The binder covers a largely helical patch of the Act minimal PKS acyl carrier protein from Actinomycetes, where nonpolar residues in helices and loops lie among several glutamates. The binder is a nanobody, and each chain is numbered sequentially rather than by an antibody scheme. All structures and outcomes here come from computation, not measurement.

Target sequence: MNITVDEIRRVIVASAGASESGVSDADFADTTFDALGYESLALMETATAIESEFGVLIPDELLFNARTPRELAELVRSAKEAAAA

Starting nanobody: EVQLLESGGGEVQPGGSLRLSCAASGFTFSKFLMSWYRQAPGKQREWVSIIISETLRFYAESVKGRFTISRDNAKNTLYLQMSSLRAEDTAVYYCARYNLNPDARGEDGQLYWGQGTLVTVKP

Modelled complex:
């Protein structure tokens, strides 16, 4: 399965609701979670959903270093590939 | 068996540089996420850096801009290039391999550790 920014958007919206930032879909991938209005609790809930849906555990120290949806998608993809090995 | 062997530690003056290496064996190195941790005397072990991909690396705020993590999958080796070293960087540095499979959690958690290499930054 290819983990994309669109998949990350879908999961975070399901877990924490839509961003109220007004950021366009085109800018979403490279906008920080802070600027999107997503706080630590929202990201932790998103990580739980990621574990359930994609079968990969994301430790908190890695989760909070992924500052944008694009970085999180890359982290999840790389972790998923390692877990499948 | 899995082995991680760190090297490259030593004494250095403030502002100096060191390059740490971690030789890995006993597993398919290229398929695992690898990181560096460190433990200063009397302190808890803390995360330093992880390499996610060729384009994505994360660093603890305390080392950002000074340390660079890299890996050479053909040589089964993880590296940490340290520059602008400070006294507070004095620690034993550990190479670590992640196991991110939720179903494969062992008693030791999700990390396999090397033996460590000592870095001393003299005052």
């Amino acid at each position: 399965m290819n983990i994309t920014v669109d998949e990350i958007r879908r999961v975070i919206v399901a877990s924490a609701g839509a961003s109220e930032s007004g950021v366009s879909d085109a800018d979403f991938a490279d906008t920080t979670f802070d600027a999107l209005g997503y706080e630590s609790l929202a990201l932790m809930e998103t990580a739980t959903a990621i574990e359930s849906e994609f079968g990969v555990l994301i430790p908190d120290e890695l989760l909070f270093n992924a500052r944008t949806p694009r970085e999180l998608a890359e982290l999840v993809r790389s972790a998923k590939e390692a877990a499948a090995a | 068996e899995v082995q991680l062997l760190e090297s490259g530690g030593g004494e250095v003056q403030p502002g100096g540089s060191l390059r740490l290496s971690c030789a890995a064996s006993g597993f398919t190195f290229s398929k695992f996420l690898m990181s560096w941790y460190r433990q200063a005397p009397g302190k808890q072990r803390e995360w330093v850096s992880i390499i996610i991909s060729e384009t994505l690396r994360f660093y603890a705020e305390s080392v950002k801009g000074r340390f660079t993590i890299s890996r050479d999958n053909a040589k089964n080796t993880l590296y940490l290039q340290m520059s602008s070293l400070r006294a507070e960087d004095t620690a034993v540095y550990y190479c670590a391999r992640y196991n991110l499979n939720p179903d494969a959690r062992g008693e030791d958690g999700q990390l396999y550790w090397g033996q460590g290499t000592l870095v001393t930054v003299k005052p």

Each step mutates the parent sequence, meaning the best nanobody so far.

## Step 1: Tyr59Val/Leu100Tyr

Tyr59 grazes target Asn65, while Leu100 in CDR3 rests on target Pro59 and Ala79 and shares a backbone hydrogen bond with Leu57. Is the binder predicted to attach better after Tyr59Val/Leu100Tyr?

No, far less well, and no reliable pose emerges. Tyrosine's hydroxyl may suit that nonpolar site poorly, but either mutation could be responsible.

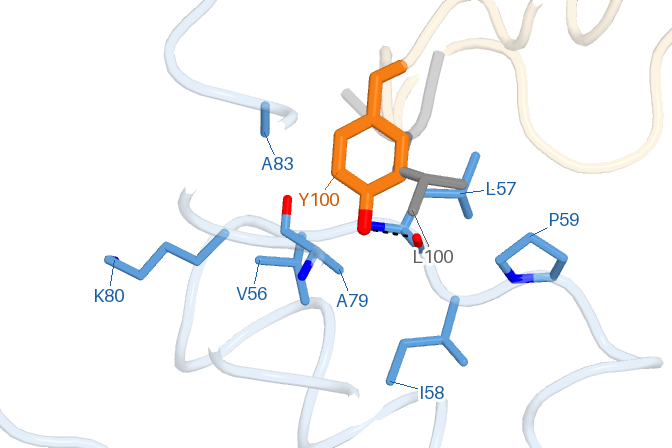
Leu100Tyr near target Leu57, Pro59 and Ala79, with the old side chain gray, the new one orange and target residues blue. Only one of the repeated predictions is pictured each time, with dashes for its possible hydrogen bonds; a bond that most other predictions lack is treated as absent in the text.

## Step 2: Ile52Val/Asn101Glu

Ile52 in CDR2 touches target Leu75 and makes a backbone hydrogen bond to Ser78; Asn101 skims target Ala83. Does Ile52Val/Asn101Glu strengthen predicted binding?

No, it weakens, and the pose is uncertain. An added negative charge may be unwelcome on this acidic target.

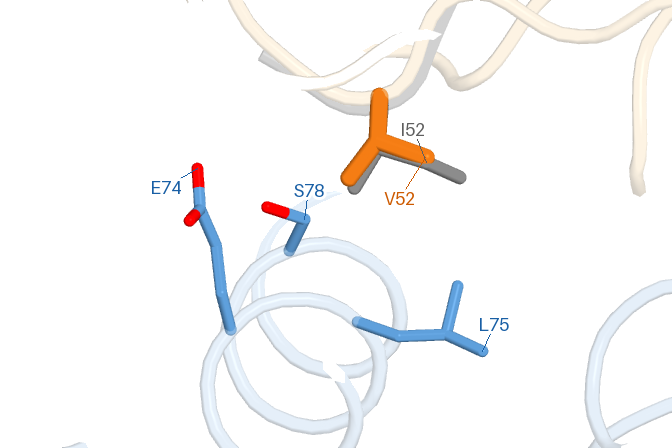
Ile52Val beside target Glu74, Leu75 and Ser78.

## Step 3: Phe32His/Phe58Leu/Gln110Arg

Phe32 brushes target Ala82, Phe58 lies against target Asn65 and Ala66, and Gln110 meets target Leu57. Does modelled binding go down after Phe32His/Phe58Leu/Gln110Arg?

No, it goes up, and this becomes the parent sequence. Those contacts persist, while Trp47 gains target Glu61 and Leu62, and Ile52 gains target Glu74. The smaller leucine may allow closer seating, and arginine may complement the target's charge, though no mutation is isolated.

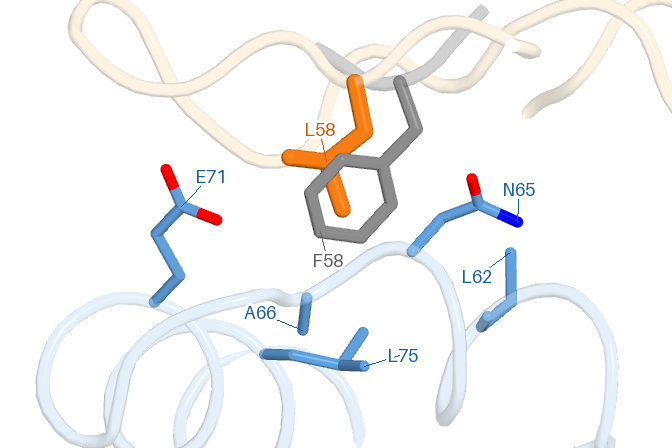
Phe58Leu near target Leu62, Asn65 and Ala66.

## Step 4: Ile52Val/Gly106Asp

Ile52 now touches target Glu74 and Leu75, while Gly106 has no lasting contact. Is the binder expected to attach better after Ile52Val/Gly106Asp?

Yes, and both mutations are carried forward. Val52 keeps both neighbors and regains the backbone hydrogen bond to target Ser78, while Ser53 settles against target Glu74. Valine is thus acceptable here, which casts suspicion on Asn101Glu in step 2.

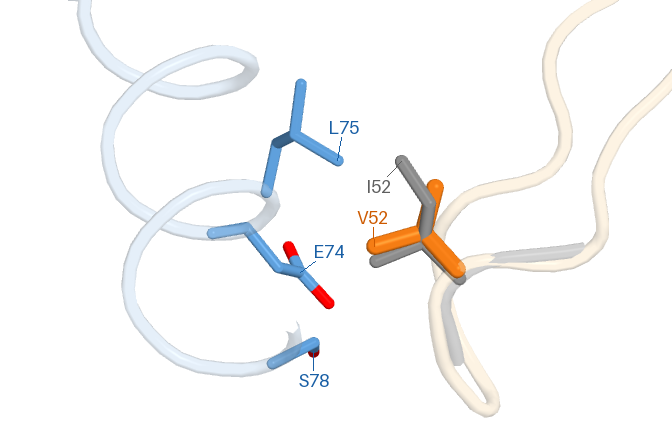
Ile52Val with target Glu74, Leu75 and Ser78.

## Step 5: Thr55Ile/Leu56His

Thr55 just reaches target Glu74, and Leu56 lies along target Glu71 and Glu74. Does Thr55Ile/Leu56His strengthen computed binding?

No, it becomes much weaker, with no dependable pose. Leucine may fit the glutamates' carbon stems better than histidine does, although losing threonine's hydroxyl could also matter.

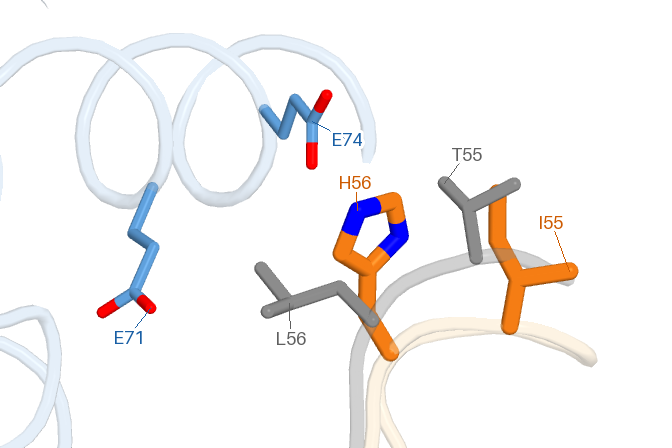
Thr55Ile/Leu56His beside target Glu71 and Glu74.

## Step 6: Lys31His/Leu56Arg

Lys31 in CDR1 touches target Ala85, and Leu56 covers target Glu71 and Glu74. Does predicted binding go down after Lys31His/Leu56Arg?

Yes, sharply, and the binder cannot be placed with confidence. Arginine looks attractive beside glutamates, but nonpolar fit may count for more at this position.

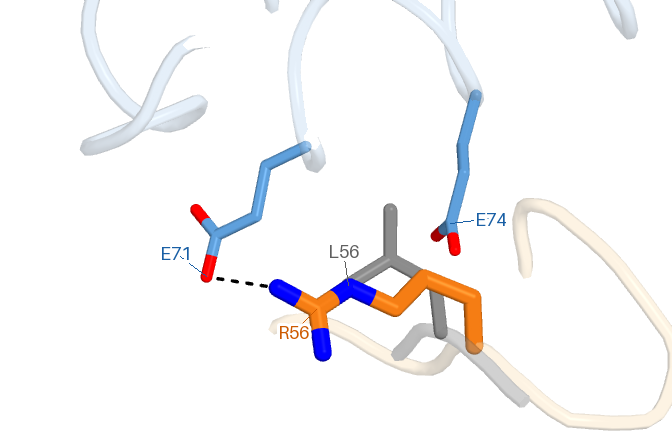
Leu56Arg beside target Glu71 and Glu74.

## Step 7: His32Leu/Ile50Val/Ser53Arg

His32 grazes target Ala82 and Ala85, Ile50 meets target Leu62, and Ser53 hydrogen-bonds to target Glu74. Is attachment predicted to improve after His32Leu/Ile50Val/Ser53Arg?

No, it is far poorer. Arg53 forms salt bridges with target Glu74 and Glu81 but approaches the target's like-charged Arg77. Packing on target Leu75, Ala79 and Ala85 is lost elsewhere, which may outweigh the new bridges.

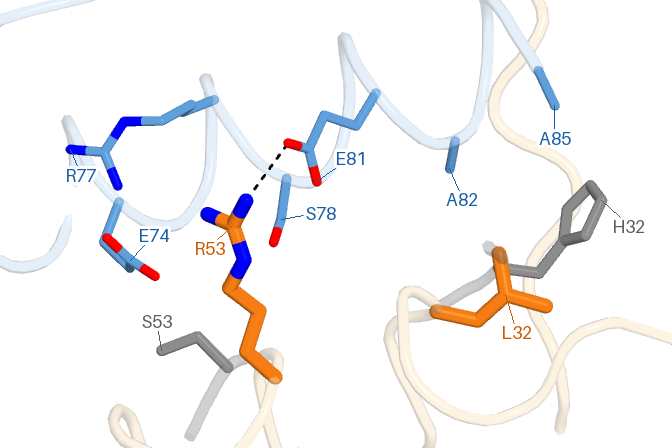
His32Leu/Ser53Arg near target Glu74, Arg77, Glu81 and Ala82.

## Step 8: Lys31Leu/Tyr98Trp

Lys31 contacts target Ala85, and Tyr98 sits on target Pro59 and Leu62. Does Lys31Leu/Tyr98Trp strengthen modelled binding?

No, it weakens greatly. Both positions keep their partners, and Trp98 adds target Glu61, so the contacts do not explain the loss.

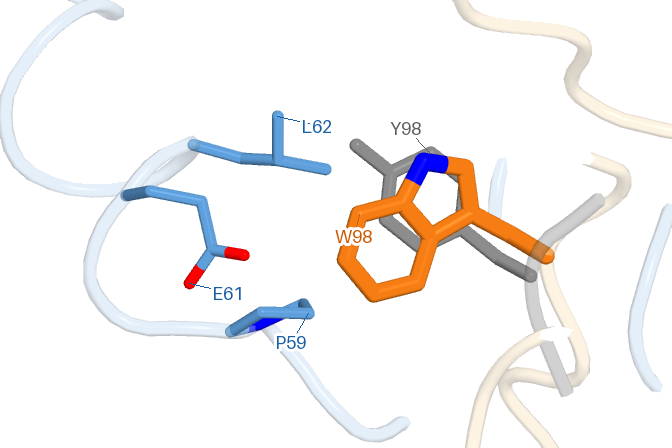
Tyr98Trp against target Pro59, Glu61 and Leu62.

## Step 9: Val52Arg/Pro102Trp

Val52 nestles against target Glu74 and Leu75, and Pro102 against target Glu51, Gly55, Val56 and Leu57. Does computed binding fall after Val52Arg/Pro102Trp?

Yes, steeply, and the pose changes. Arg52 forms salt bridges with target Glu51 and Asp60, while Trp102 meets target Ala49. The original arrangement probably cannot hold one or both larger side chains.

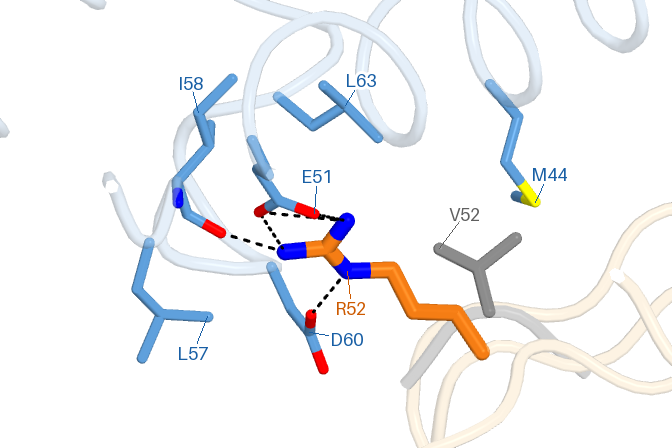
Val52Arg near target Glu51, Ile58 and Asp60, with the old binder laid onto the new pose.

## Step 10: His32Phe/Leu58Phe

His32 skims target Ala82 and Ala85, and Leu58 touches target Asn65 and Ala66. Is the binder expected to attach better when His32Phe/Leu58Phe restores the starting residues?

No, far less well. Phe58 adds target Glu71, but Trp47 loses target Glu61 and Leu62, and Leu100 loses its backbone bond to target Leu57. This suggests that His32, Leu58 or both contributed in step 3.

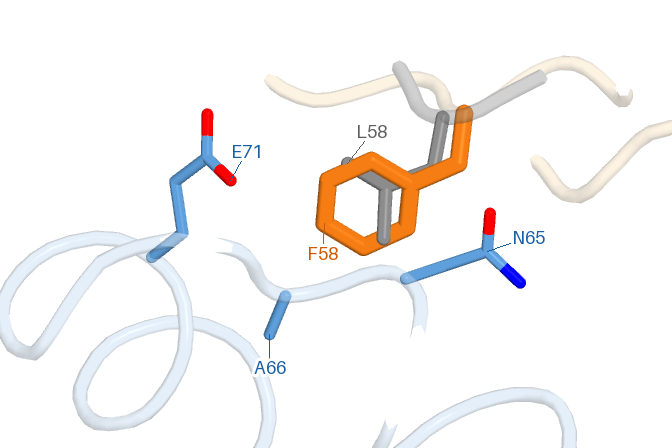
Leu58Phe beside target Asn65, Ala66 and Glu71.

## Step 11: His32Thr/Asn101Tyr

His32 lightly touches target Ala82 and Ala85, as Asn101 does target Ala83. Does His32Thr/Asn101Tyr strengthen predicted binding?

No, it weakens. Tyr101 rests on target Ala83, but Pro102 loses target Val56, perhaps because CDR3 shifts. Replacing histidine may also cost something.

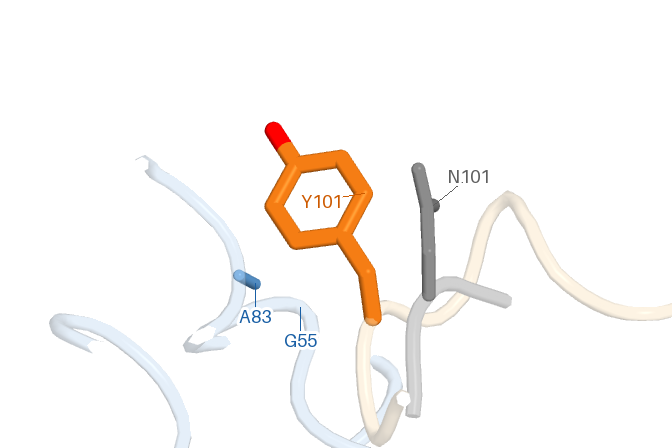
Asn101Tyr near target Gly55 and Ala83.

## Step 12: Leu100Trp/Asn101Leu

Leu100 lies on target Pro59 and Ala79, and Asn101 brushes target Ala83. Does modelled binding go down after Leu100Trp/Asn101Leu?

No, it rises, giving a new parent sequence. Trp100 keeps the backbone bond to target Leu57 and spreads over Val56, Ile58, Pro59, Leu62 and Ala79, while Leu101 makes only glancing contacts. The broad ring plausibly drives the gain, though it is not tested alone. Losses include Val52's bond to target Ser78 and a salt bridge between binder Glu61 and target Arg67.

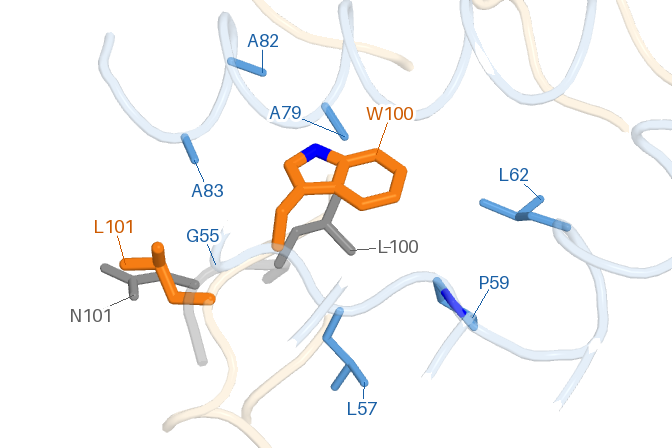
Leu100Trp/Asn101Leu among target Leu57, Pro59, Leu62, Ala79 and Ala83.

## Step 13: Lys31Arg/Tyr98Ile/Trp100Val

Lys31 meets target Ala85, Tyr98 covers target Pro59 and Leu62, and Trp100 spans the nonpolar patch. Is attachment predicted to improve after Lys31Arg/Tyr98Ile/Trp100Val?

No, it worsens. Arg31 keeps its contact, but neither Ile98 nor Val100 reaches target Leu62, and Val100 also loses target Val56, Ile58 and Pro59. Gains elsewhere apparently cannot replace the aromatic coverage.

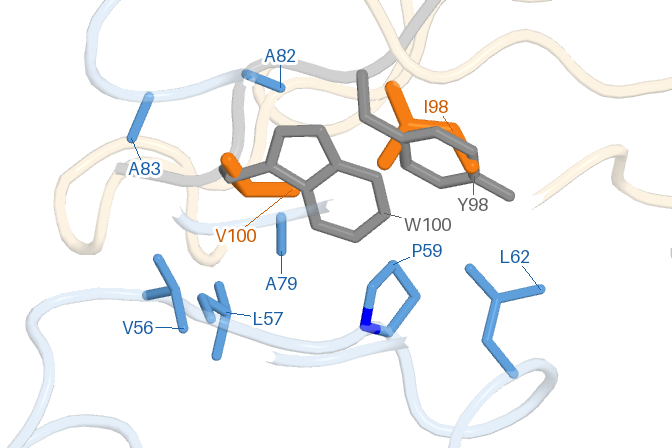
Tyr98Ile/Trp100Val near target Val56, Pro59, Leu62 and Ala79.

## Step 14: Leu33Tyr/Ser53Tyr/Tyr98Glu

Leu33 touches target Ser78, Ser53 hydrogen-bonds to target Glu74, and Tyr98 rests on target Pro59 and Leu62. Does Leu33Tyr/Ser53Tyr/Tyr98Glu strengthen computed binding?

No, it is much weaker, without a trustworthy pose. Glutamate would put charge against nonpolar residues, and the new tyrosines may crowd the interface.

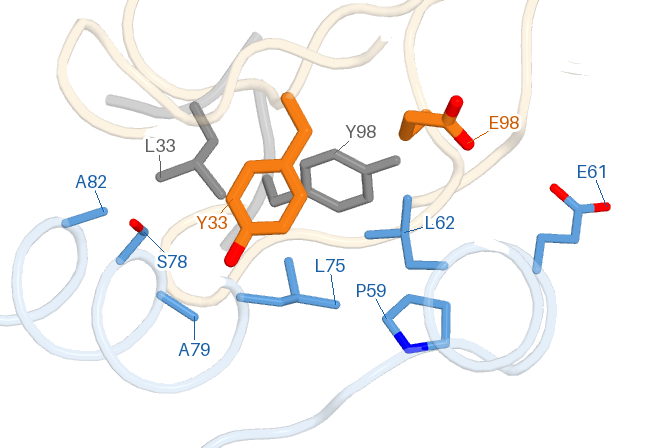
Leu33Tyr/Tyr98Glu near target Pro59, Glu61, Leu62 and Ser78.

## Step 15: Leu56Asn/Leu58Arg/Trp100Met

Leu56 contacts target Glu71 and Glu74, Leu58 contacts target Asn65 and Ala66, and Trp100 covers the patch around target Pro59. Does predicted binding drop after Leu56Asn/Leu58Arg/Trp100Met?

Yes, severely, and no clear pose is found. Disturbing these sites together probably removes too much nonpolar packing.

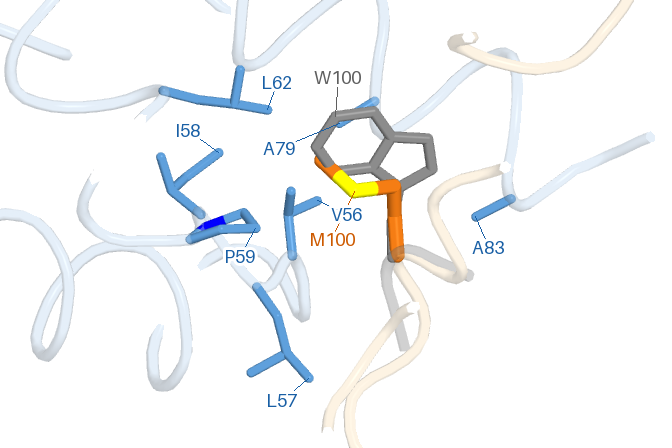
Trp100Met among target Val56, Ile58, Pro59, Leu62 and Ala79.

## Step 16: Leu33Ser/Leu56Asn/Leu101Ile

Leu33 meets target Ser78, Leu56 lies along target Glu71 and Glu74, and Leu101 grazes target Gly55, Leu57 and Ala83. Is the binder expected to attach better after Leu33Ser/Leu56Asn/Leu101Ile?

No, far less well. Asn56 hydrogen-bonds to target Ser78 instead, Ser53 loses its bond to target Glu74, and Leu58 leaves target Asn65. CDR2 seems to slip when polar residues replace these leucines.

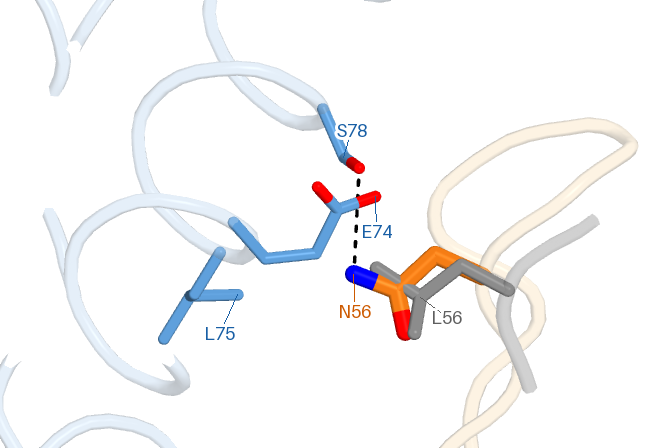
Leu56Asn near target Glu74, Leu75 and Ser78, with the old binder laid onto the new pose.

## Step 17: His32Phe/Trp100Leu

His32 brushes target Ala82 and Ala85, while Trp100 covers the nonpolar patch. Does His32Phe/Trp100Leu strengthen modelled binding?

No, it weakens greatly. Leu100 retains the backbone bond but misses target Val56, Ile58 and Leu62. That fits a preference for tryptophan, though Phe32 may share the blame.

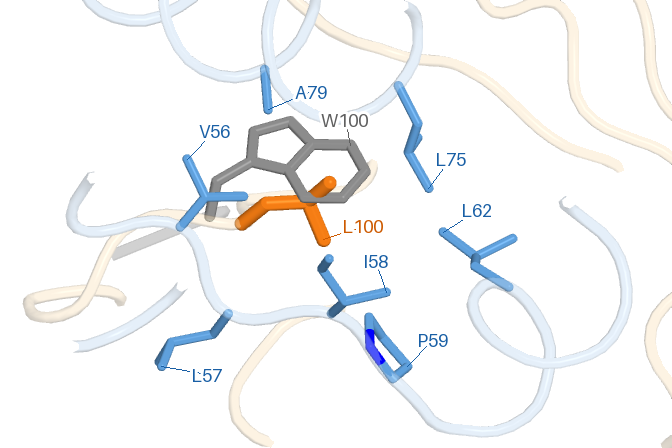
Trp100Leu among target Val56, Ile58, Pro59 and Leu62.

## Step 18: His32Phe/Leu101Gly

His32 skims target Ala82 and Ala85, and Leu101 skims target Gly55, Leu57 and Ala83. Does computed binding go down after His32Phe/Leu101Gly?

Yes, by a wide margin. Trp100 loses its backbone bond to target Leu57, and Pro102 leaves target Glu51 and Gly55. Glycine may loosen CDR3, but its effect cannot be separated from that of Phe32.

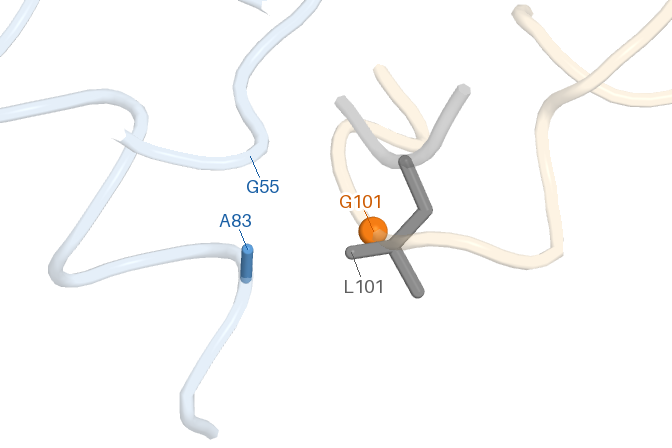
Leu101Gly near target Gly55 and Ala83.

## What this target wants

The best design comes from step 12. It carries Phe32His/Ile52Val/Phe58Leu/Leu100Trp/Asn101Leu/Gly106Asp/Gln110Arg and is predicted to bind far better than the start, with a confidently modelled interface.

Final nanobody: EVQLLESGGGEVQPGGSLRLSCAASGFTFSKHLMSWYRQAPGKQREWVSIIVSETLRLYAESVKGRFTISRDNAKNTLYLQMSSLRAEDTAVYYCARYNWLPDARDEDGRLYWGQGTLVTVKP

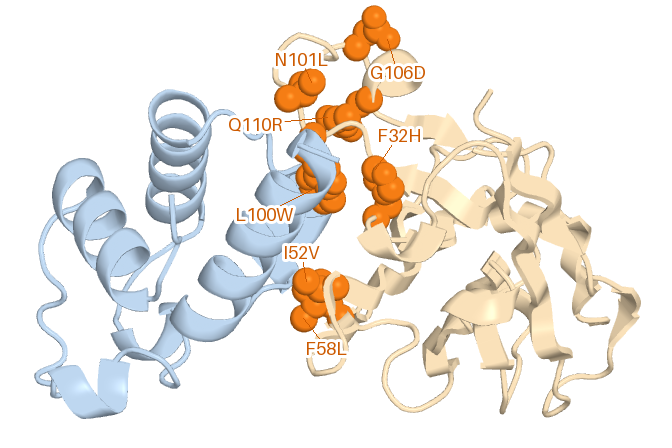
The final complex, with the target pale blue, the binder pale orange and side chains that differ from the start as orange spheres.

The predictions favor aromatic coverage of the patch around target Pro59 and Leu62, supplied by binder Tyr98 and Trp100, with a backbone hydrogen bond to target Leu57. Binder Trp47 and Ile50 extend this packing, Tyr37 hydrogen-bonds to target Glu61, and binder Pro102 and Arg105 engage target Glu51.

In CDR2, they favor compact side chains: Val52 against target Leu75, Ser53 bonded to target Glu74, and leucines at binder positions 56 and 58. Binder His32 also seems worth keeping despite its slight contacts, since every step replacing it fares worse, although always with other mutations.

They argue against bulky residues at binder positions 52 and 53, polar or charged residues at 56, smaller side chains at 98 and 100, and glycine or glutamate at 101, all inferred from combined mutations. Even on this acidic target, the predictions favor preserving nonpolar fit over adding salt bridges at its expense.